The target was thioredoxin from Ruminiclostridium sufflavum.

Target sequence: MPVRITENNFKQEILQSRIPVLVEFFTDGCVTCKKFSPLLAEIEEEFKGRVRVYKINANINEKLVAEYTILSAPSLLFFSSGKEIERKTGIYAKEQIAETLNKILEESK

Starting nanobody, numbered sequentially along the chain: QVQLVESGGGLVQPGRSLRLSCAASGYTGIIILMAWYRQAPGKQRELVASIFSSGRPYYADSVKGRFTISRDNGKNTVYLQMNSLKPEDTAVYYCNVMLGQYWGQGTQVTVSS

Predicted starting complex, target first:
């Protein structure tokens, strides 16, 4: 299960990560976010040691929501070398997310 | 695509109440920020109230204490309860989501004797 992070450790865990990071912005009471959670857990296990996977609760991290212009939940943000390089809003199949991560890993070599 | 359906406008006497609603459809996730704006004849459109997905509200000073914004996250629906209406509240009221990305057509509110 992906660890939840906040504004307090965002820089350390995401921007300063030496490997790519996948972040889900979610909200409390989001049914589609809850249905998506098992997929994220599978992605985390598949990419263990190669990609970090985190979750951020948009309801209690308003500064990050504003800074990254998070308009809806769920939103997936892909980071590499301290920069957001891609974003997916809504629900995607596991294979689509994995394809994006593999491409990011290939380009970061 | 997000589609906005507004309702609840009308003609009322000063001191009465109206409740506006706006349902956002075509999206199955949660919209983070939902808002009501209004525009009176000859004036610029102004923010009336907004509400974050957490339920945290903001109100313009001119309506604070009289209007209450609320939302149902499961339905992506925002409401504006307008109490103690004044002639100065007469305007077209617009629903807005995603920081101006989507607007409703507006609903007329007229407060007159």

All structures and binding effects here are model predictions, and experiments might show something different.

## Serine 53 to alanine

The binder's Ser53, in CDR2, hydrogen-bonded to target Asn59. With alanine there, the predicted association deteriorated. The mutant could not be placed reliably, perhaps because a methyl group offered neither a hydrogen bond nor much packing.

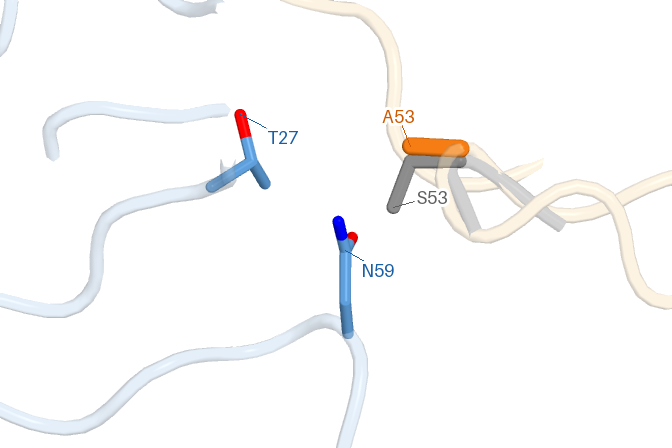
Serine 53 to alanine near target Thr27 and Asn59, with the old side chain gray, the new one orange and target residues blue. Dashes in these pictures mark polar contacts in a single prediction; the text counts only contacts that most of the models share.

## Serine 54 to tyrosine

Neighboring Ser54 rested against target Asn59. The tyrosine mutant looked like a step backward in predicted binding. No dependable pose emerged, and the ring may have been too bulky here.

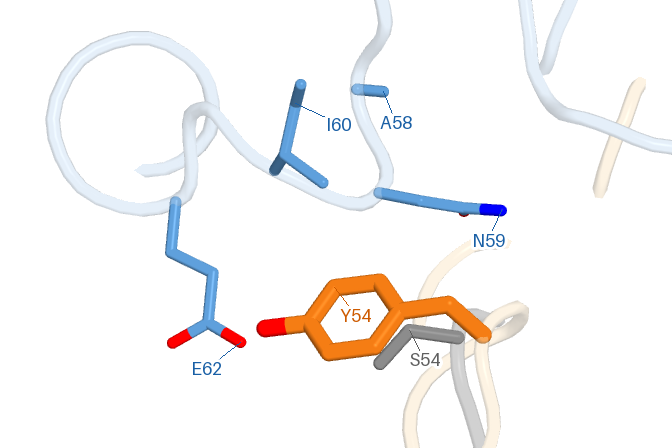
Serine 54 to tyrosine near target Asn59 and Glu62.

## Isoleucine 32 to leucine, serine 54 to leucine

Ile32, in CDR1, packed against target Ile70, Leu71 and Ser72 and shared a backbone hydrogen bond with Leu71, while Ser54 touched target Asn59. With both leucines, the modelled complex seemed more loosely bound. Its pose was uncertain; bulk at 54 was again a suspect, though the mutations could not be separated.

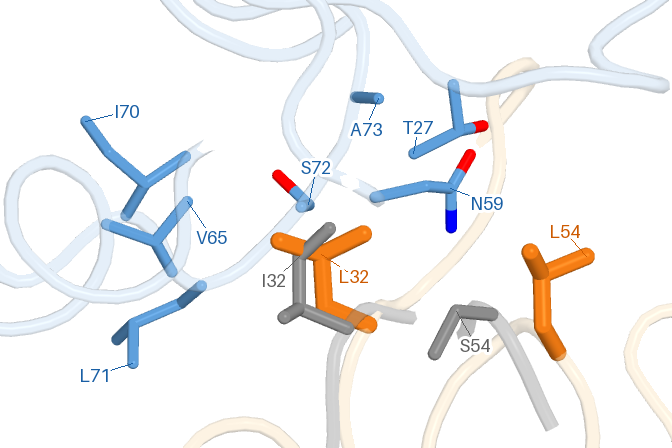
Isoleucine 32 and serine 54 to leucine, near target Asn59, Ile70, Leu71 and Ser72.

## Serine 53 to valine

This mutation removed Ser53's hydrogen bond to target Asn59. Affinity was estimated to be far higher, and the mutant became the parent sequence. Val53 packed against target Thr27 and Asn59. The hydroxyl was evidently dispensable, provided its replacement filled more space than alanine.

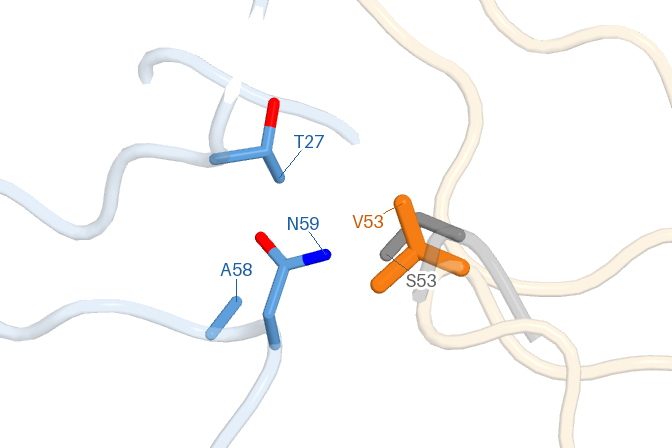
Serine 53 to valine near target Thr27 and Asn59.

## Methionine 98 to glycine, leucine 99 to tyrosine

Both original CDR3 residues leaned on target Leu71. With the two mutations, the predicted association improved, and both were carried forward.

Gly98 only grazed the target, but Tyr99 lay against target Val65, Ala66 and Thr69. Binder Gln101 gained a hydrogen bond to the Thr69 backbone, Tyr102 reached Leu71 and Ile32 reached Val65, while Tyr27 lost target Ser72. The loop may have settled across a broader surface, but neither mutation could be credited alone.

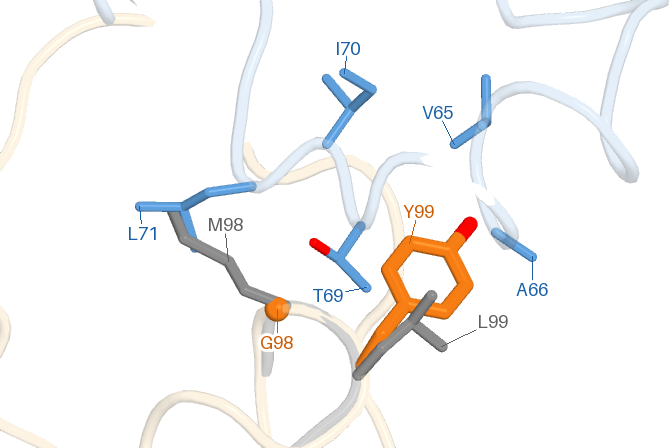
Methionine 98 to glycine and leucine 99 to tyrosine, near target Val65, Ala66, Thr69 and Leu71.

## Isoleucine 31 to histidine

Ile31, in CDR1, only brushed target Leu71 and Ser72. In the prediction, the histidine mutant looked like a long step backward. His31 made equally slight contact, so direct interactions did not explain the drop. Binder Ile32 and Tyr99 both lost target Val65, hinting that Ile31 supported the loops' arrangement.

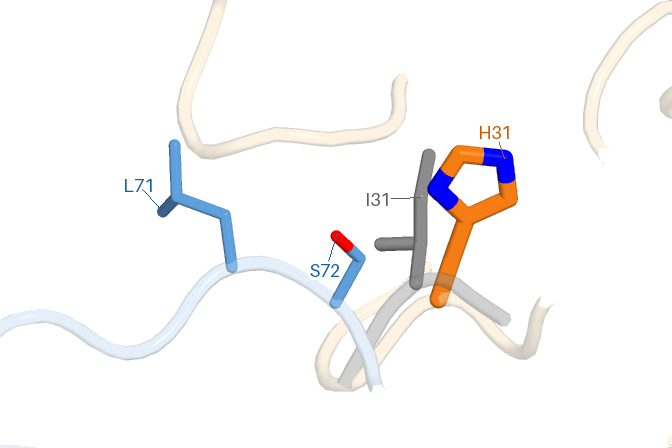
Isoleucine 31 to histidine near target Leu71 and Ser72.

## Glycine 98 to asparagine

Gly98 lay at the fringe of target Thr69 and Leu71. With asparagine, the modelled complex seemed much more loosely bound. Asn98 packed on Leu71, but binder Ile32 lost target Val65, and Phe52 lost target Ala58 and Asn59. Glycine's small size or backbone freedom probably helped this version of the loop fit.

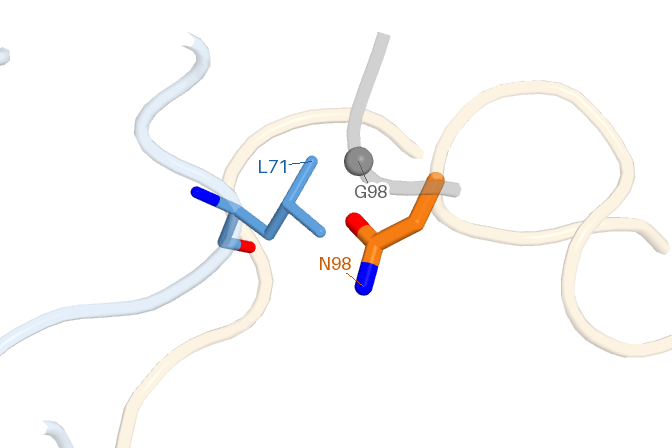
Glycine 98 to asparagine beside target Leu71.

## Isoleucine 30 to glutamate

Ile30, in CDR1, packed against target Cys30 and made a backbone hydrogen bond with Ala73. The mutant's affinity was estimated to be lower than that of the parent sequence. Glu30 kept both contacts, touched target Gly29 and hydrogen-bonded to target Thr27, but binder Tyr99 and Gln101 lost contacts. The new bond may not have repaid the cost of partly burying a charge.

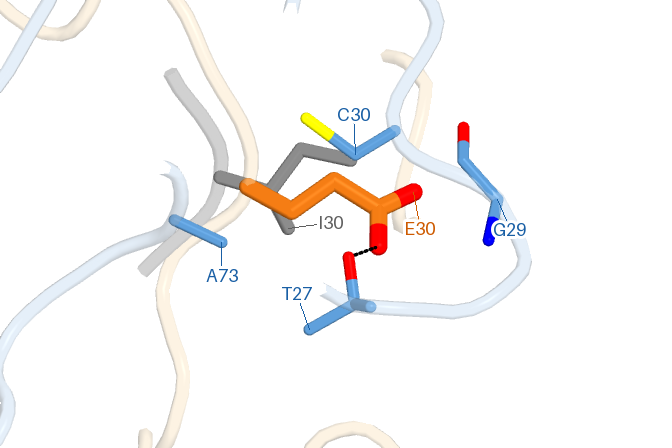
Isoleucine 30 to glutamate near target Thr27, Gly29, Cys30 and Ala73.

## Isoleucine 32 to leucine

Ile32 now touched target Val65, Ile70, Leu71 and Ser72. With leucine alone, the predicted association improved, giving a new parent sequence.

Leu32 kept those contacts and the backbone bond to Leu71 and added target Ala58, while binder Tyr27 regained target Ser72 and reached Thr89. Branching farther from the backbone probably suited this largely hydrophobic site. That pointed to Leu54 as the trouble in the earlier double mutant, although the background had changed.

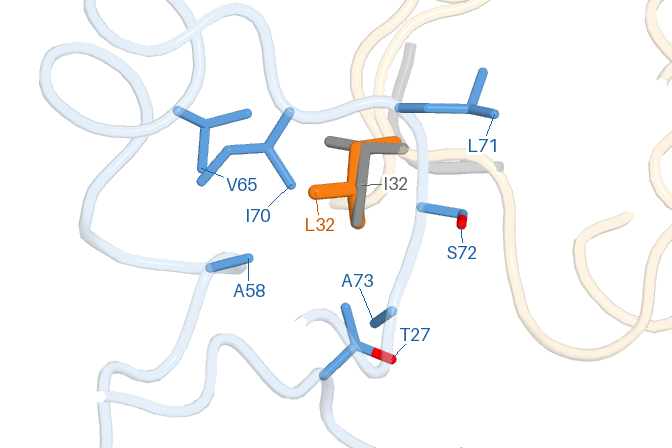
Isoleucine 32 to leucine near target Ala58, Val65, Ile70 and Leu71.

## Phenylalanine 52 to arginine, tyrosine 99 to leucine

Phe52, in CDR2, covered target Ala58, Asn59, Glu62 and Val65, and Tyr99 covered Val65, Ala66 and Thr69. This mutant looked like a major setback for predicted binding. Arg52 formed a salt bridge with Glu62 but lost the other three partners, and Leu99 retained only Ala66. One ion pair probably could not replace two rings' worth of packing.

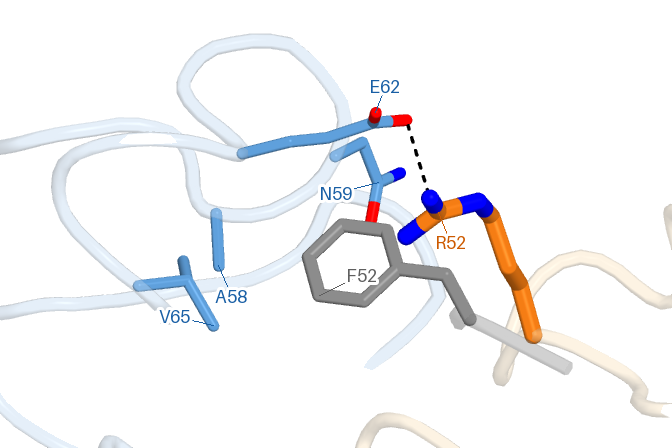
Phenylalanine 52 to arginine near target Ala58, Asn59, Glu62 and Val65.

## Isoleucine 31 to arginine, valine 97 to lysine

Ile31 skimmed target Leu71 and Ser72, and Val97, in CDR3, packed on Leu71. With both mutations, the modelled complex seemed far more loosely bound. The binder adopted a different pose, with Arg31 just reaching target Asn59 and Lys97 making no lasting contact. Either charge could have been unwelcome near the hydrophobic Leu71.

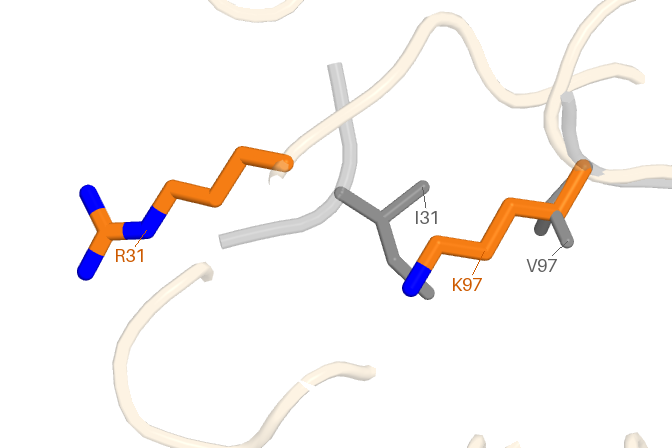
Isoleucine 31 to arginine and valine 97 to lysine, with no target residue close enough to draw.

## Tyrosine 99 to aspartate

Tyr99 lay across target Val65, Ala66 and Thr69. The mutant's affinity was estimated to be far below that of the parent sequence. Asp99 hardly reached Thr69, and binder Gln101 lost its hydrogen bond there. A short, charged side chain was presumably a poor cover for this mostly nonpolar patch.

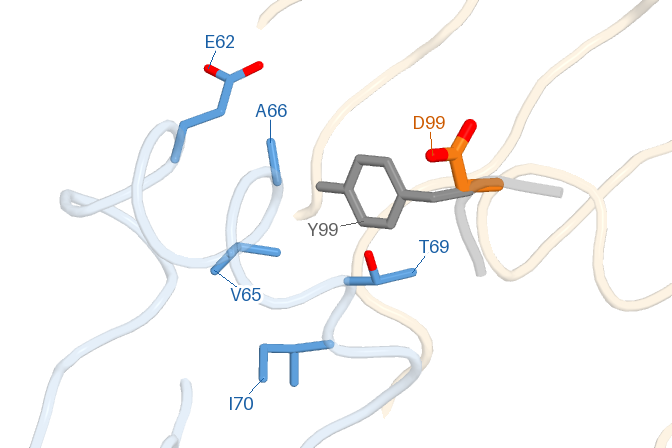
Tyrosine 99 to aspartate near target Val65, Ala66 and Thr69.

## Tyrosine 27 to aspartate, phenylalanine 52 to arginine

Tyr27, in CDR1, hydrogen-bonded to target Ser72 and packed on it and Thr89, while Phe52 covered target Ala58, Asn59, Glu62 and Val65. With this pair of mutations, the predicted association deteriorated. Asp27 only grazed Thr89, and Arg52 again gave up broad packing for a salt bridge to Glu62. Either loss could have been responsible.

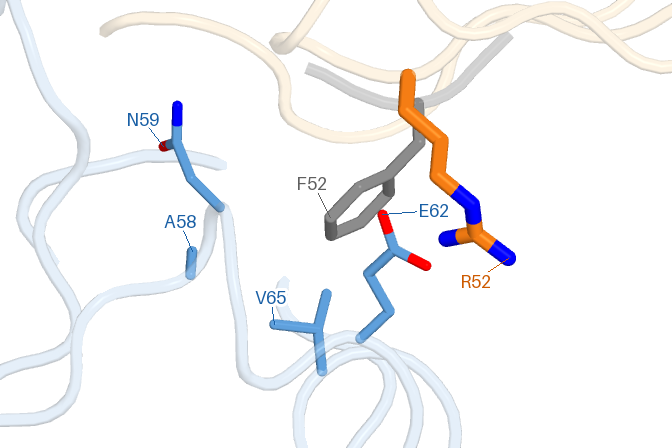
Phenylalanine 52 to arginine near target Ala58, Asn59, Glu62 and Val65.

## Tyrosine 102 to arginine

Tyr102, at the end of CDR3, packed on target Leu71. Honestly, the mutant looked like a wash in predicted binding, and the parent sequence was retained. Arg102 made no persistent contact, but binder Tyr27 moved onto Leu71, which may have compensated.

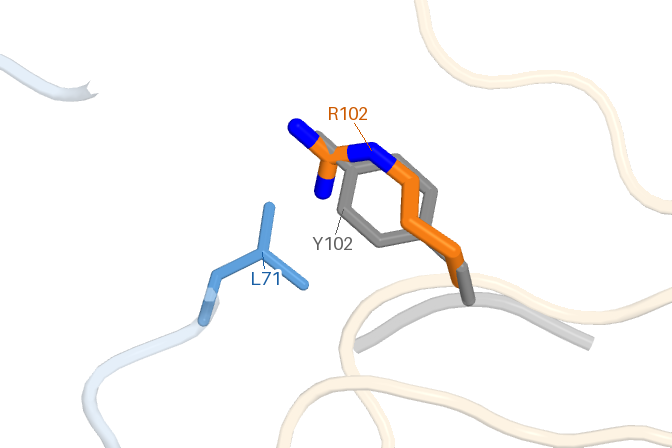
Tyrosine 102 to arginine beside target Leu71.

## Proline 57 to threonine

Pro57, in CDR2, had no stable contact with the target. With threonine, the modelled complex seemed about as tightly bound, and the mutation was not kept. Thr57 also stayed clear of the target, and small contact gains in CDR2 apparently balanced losses at binder Tyr27.

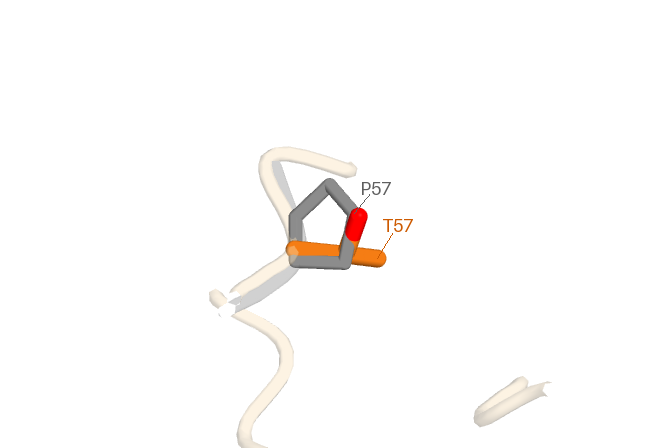
Proline 57 to threonine, with no target residue close enough to draw.

## Threonine 28 to serine, leucine 32 to tryptophan

Thr28, in CDR1, made no consistent contact, whereas Leu32 nestled among target Ala58, Val65, Ile70, Leu71 and Ser72. Affinity was estimated to be much lower than that of the parent sequence. The mutant had no reliable pose. Tryptophan overfilling the site was the likelier cause, though Ser28 was not tested alone.

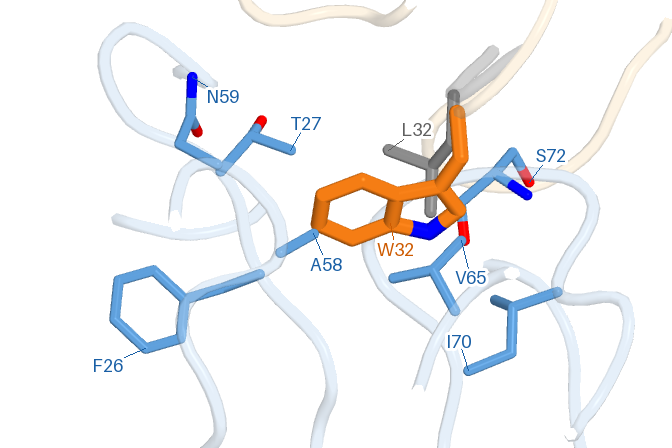
Leucine 32 to tryptophan near target Ala58, Val65, Ile70 and Ser72.

## Phenylalanine 52 to glycine

This mutation removed the ring lying on target Ala58, Asn59, Glu62 and Val65. The predicted association deteriorated sharply. Gly52 held no contact, and binder Tyr27 also lost target Ser72 and Thr89, suggesting that the ring helped seat the whole binder.

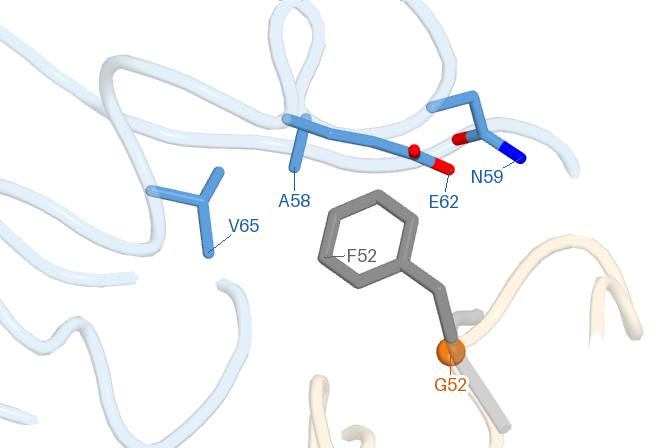
Phenylalanine 52 to glycine near target Ala58, Asn59, Glu62 and Val65.

## Leucine 32 to histidine

Leu32 combined packing around target Val65 and Ile70 with a backbone bond to Leu71. The histidine mutant looked like a large step backward in predicted binding. The pose changed, with His32 touching target Asn59 and hydrogen-bonding to its backbone. A polar ring probably fitted badly in a site that accepted leucine and isoleucine.

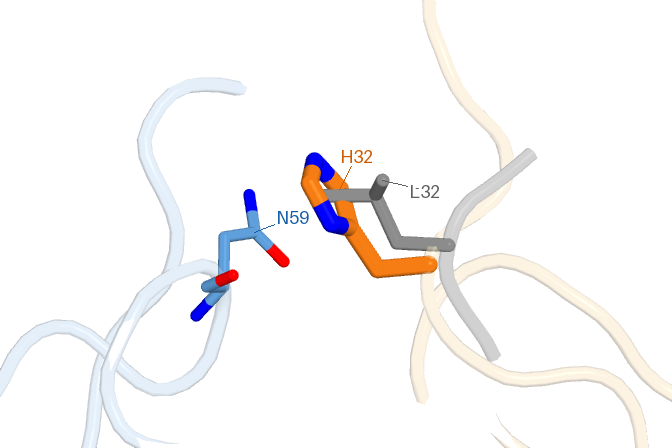
Leucine 32 to histidine beside target Asn59.

## The resulting design

The best design carried four mutations: isoleucine 32 to leucine, serine 53 to valine, methionine 98 to glycine and leucine 99 to tyrosine. Its interface was modelled with confidence, and its predicted binding was far better than the starting nanobody's.

Final sequence: QVQLVESGGGLVQPGRSLRLSCAASGYTGIILLMAWYRQAPGKQRELVASIFVSGRPYYADSVKGRFTISRDNGKNTVYLQMNSLKPEDTAVYYCNVGYGQYWGQGTQVTVSS

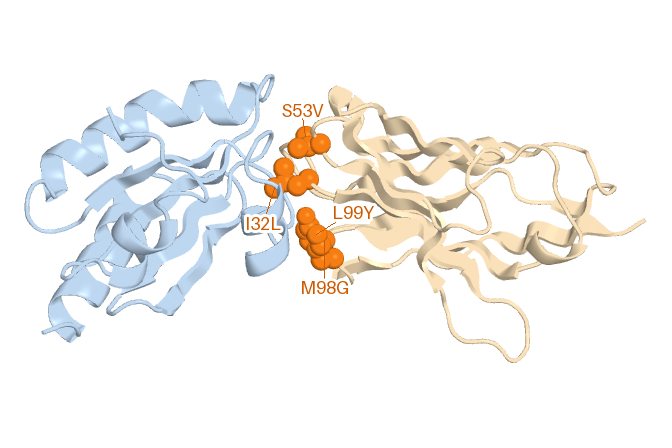
The final complex, with the target pale blue, the binder pale orange and the mutated side chains as orange spheres.

The predictions favored nonpolar packing around two backbone hydrogen bonds, from binder residue 30 to target Ala73 and from residue 32 to target Leu71. Position 32 wanted a medium aliphatic side chain, preferably leucine, and position 30 preferred isoleucine to glutamate. Phe52 and Tyr99 supplied broad aromatic cover over the target surface from Ala58 to Thr69, and valine suited position 53, against target Thr27 and Asn59. Ile31 and Gly98 were worth keeping despite scant contact, while positions 57 and 102 each tolerated a substitution.

The predictions disfavored bulk at 54, histidine at 31 or 32, and charged replacements within the packed center of the interface. Binder Arg56 kept a salt bridge to target Glu62, but no mutant that traded an aromatic ring for another such bridge came out ahead.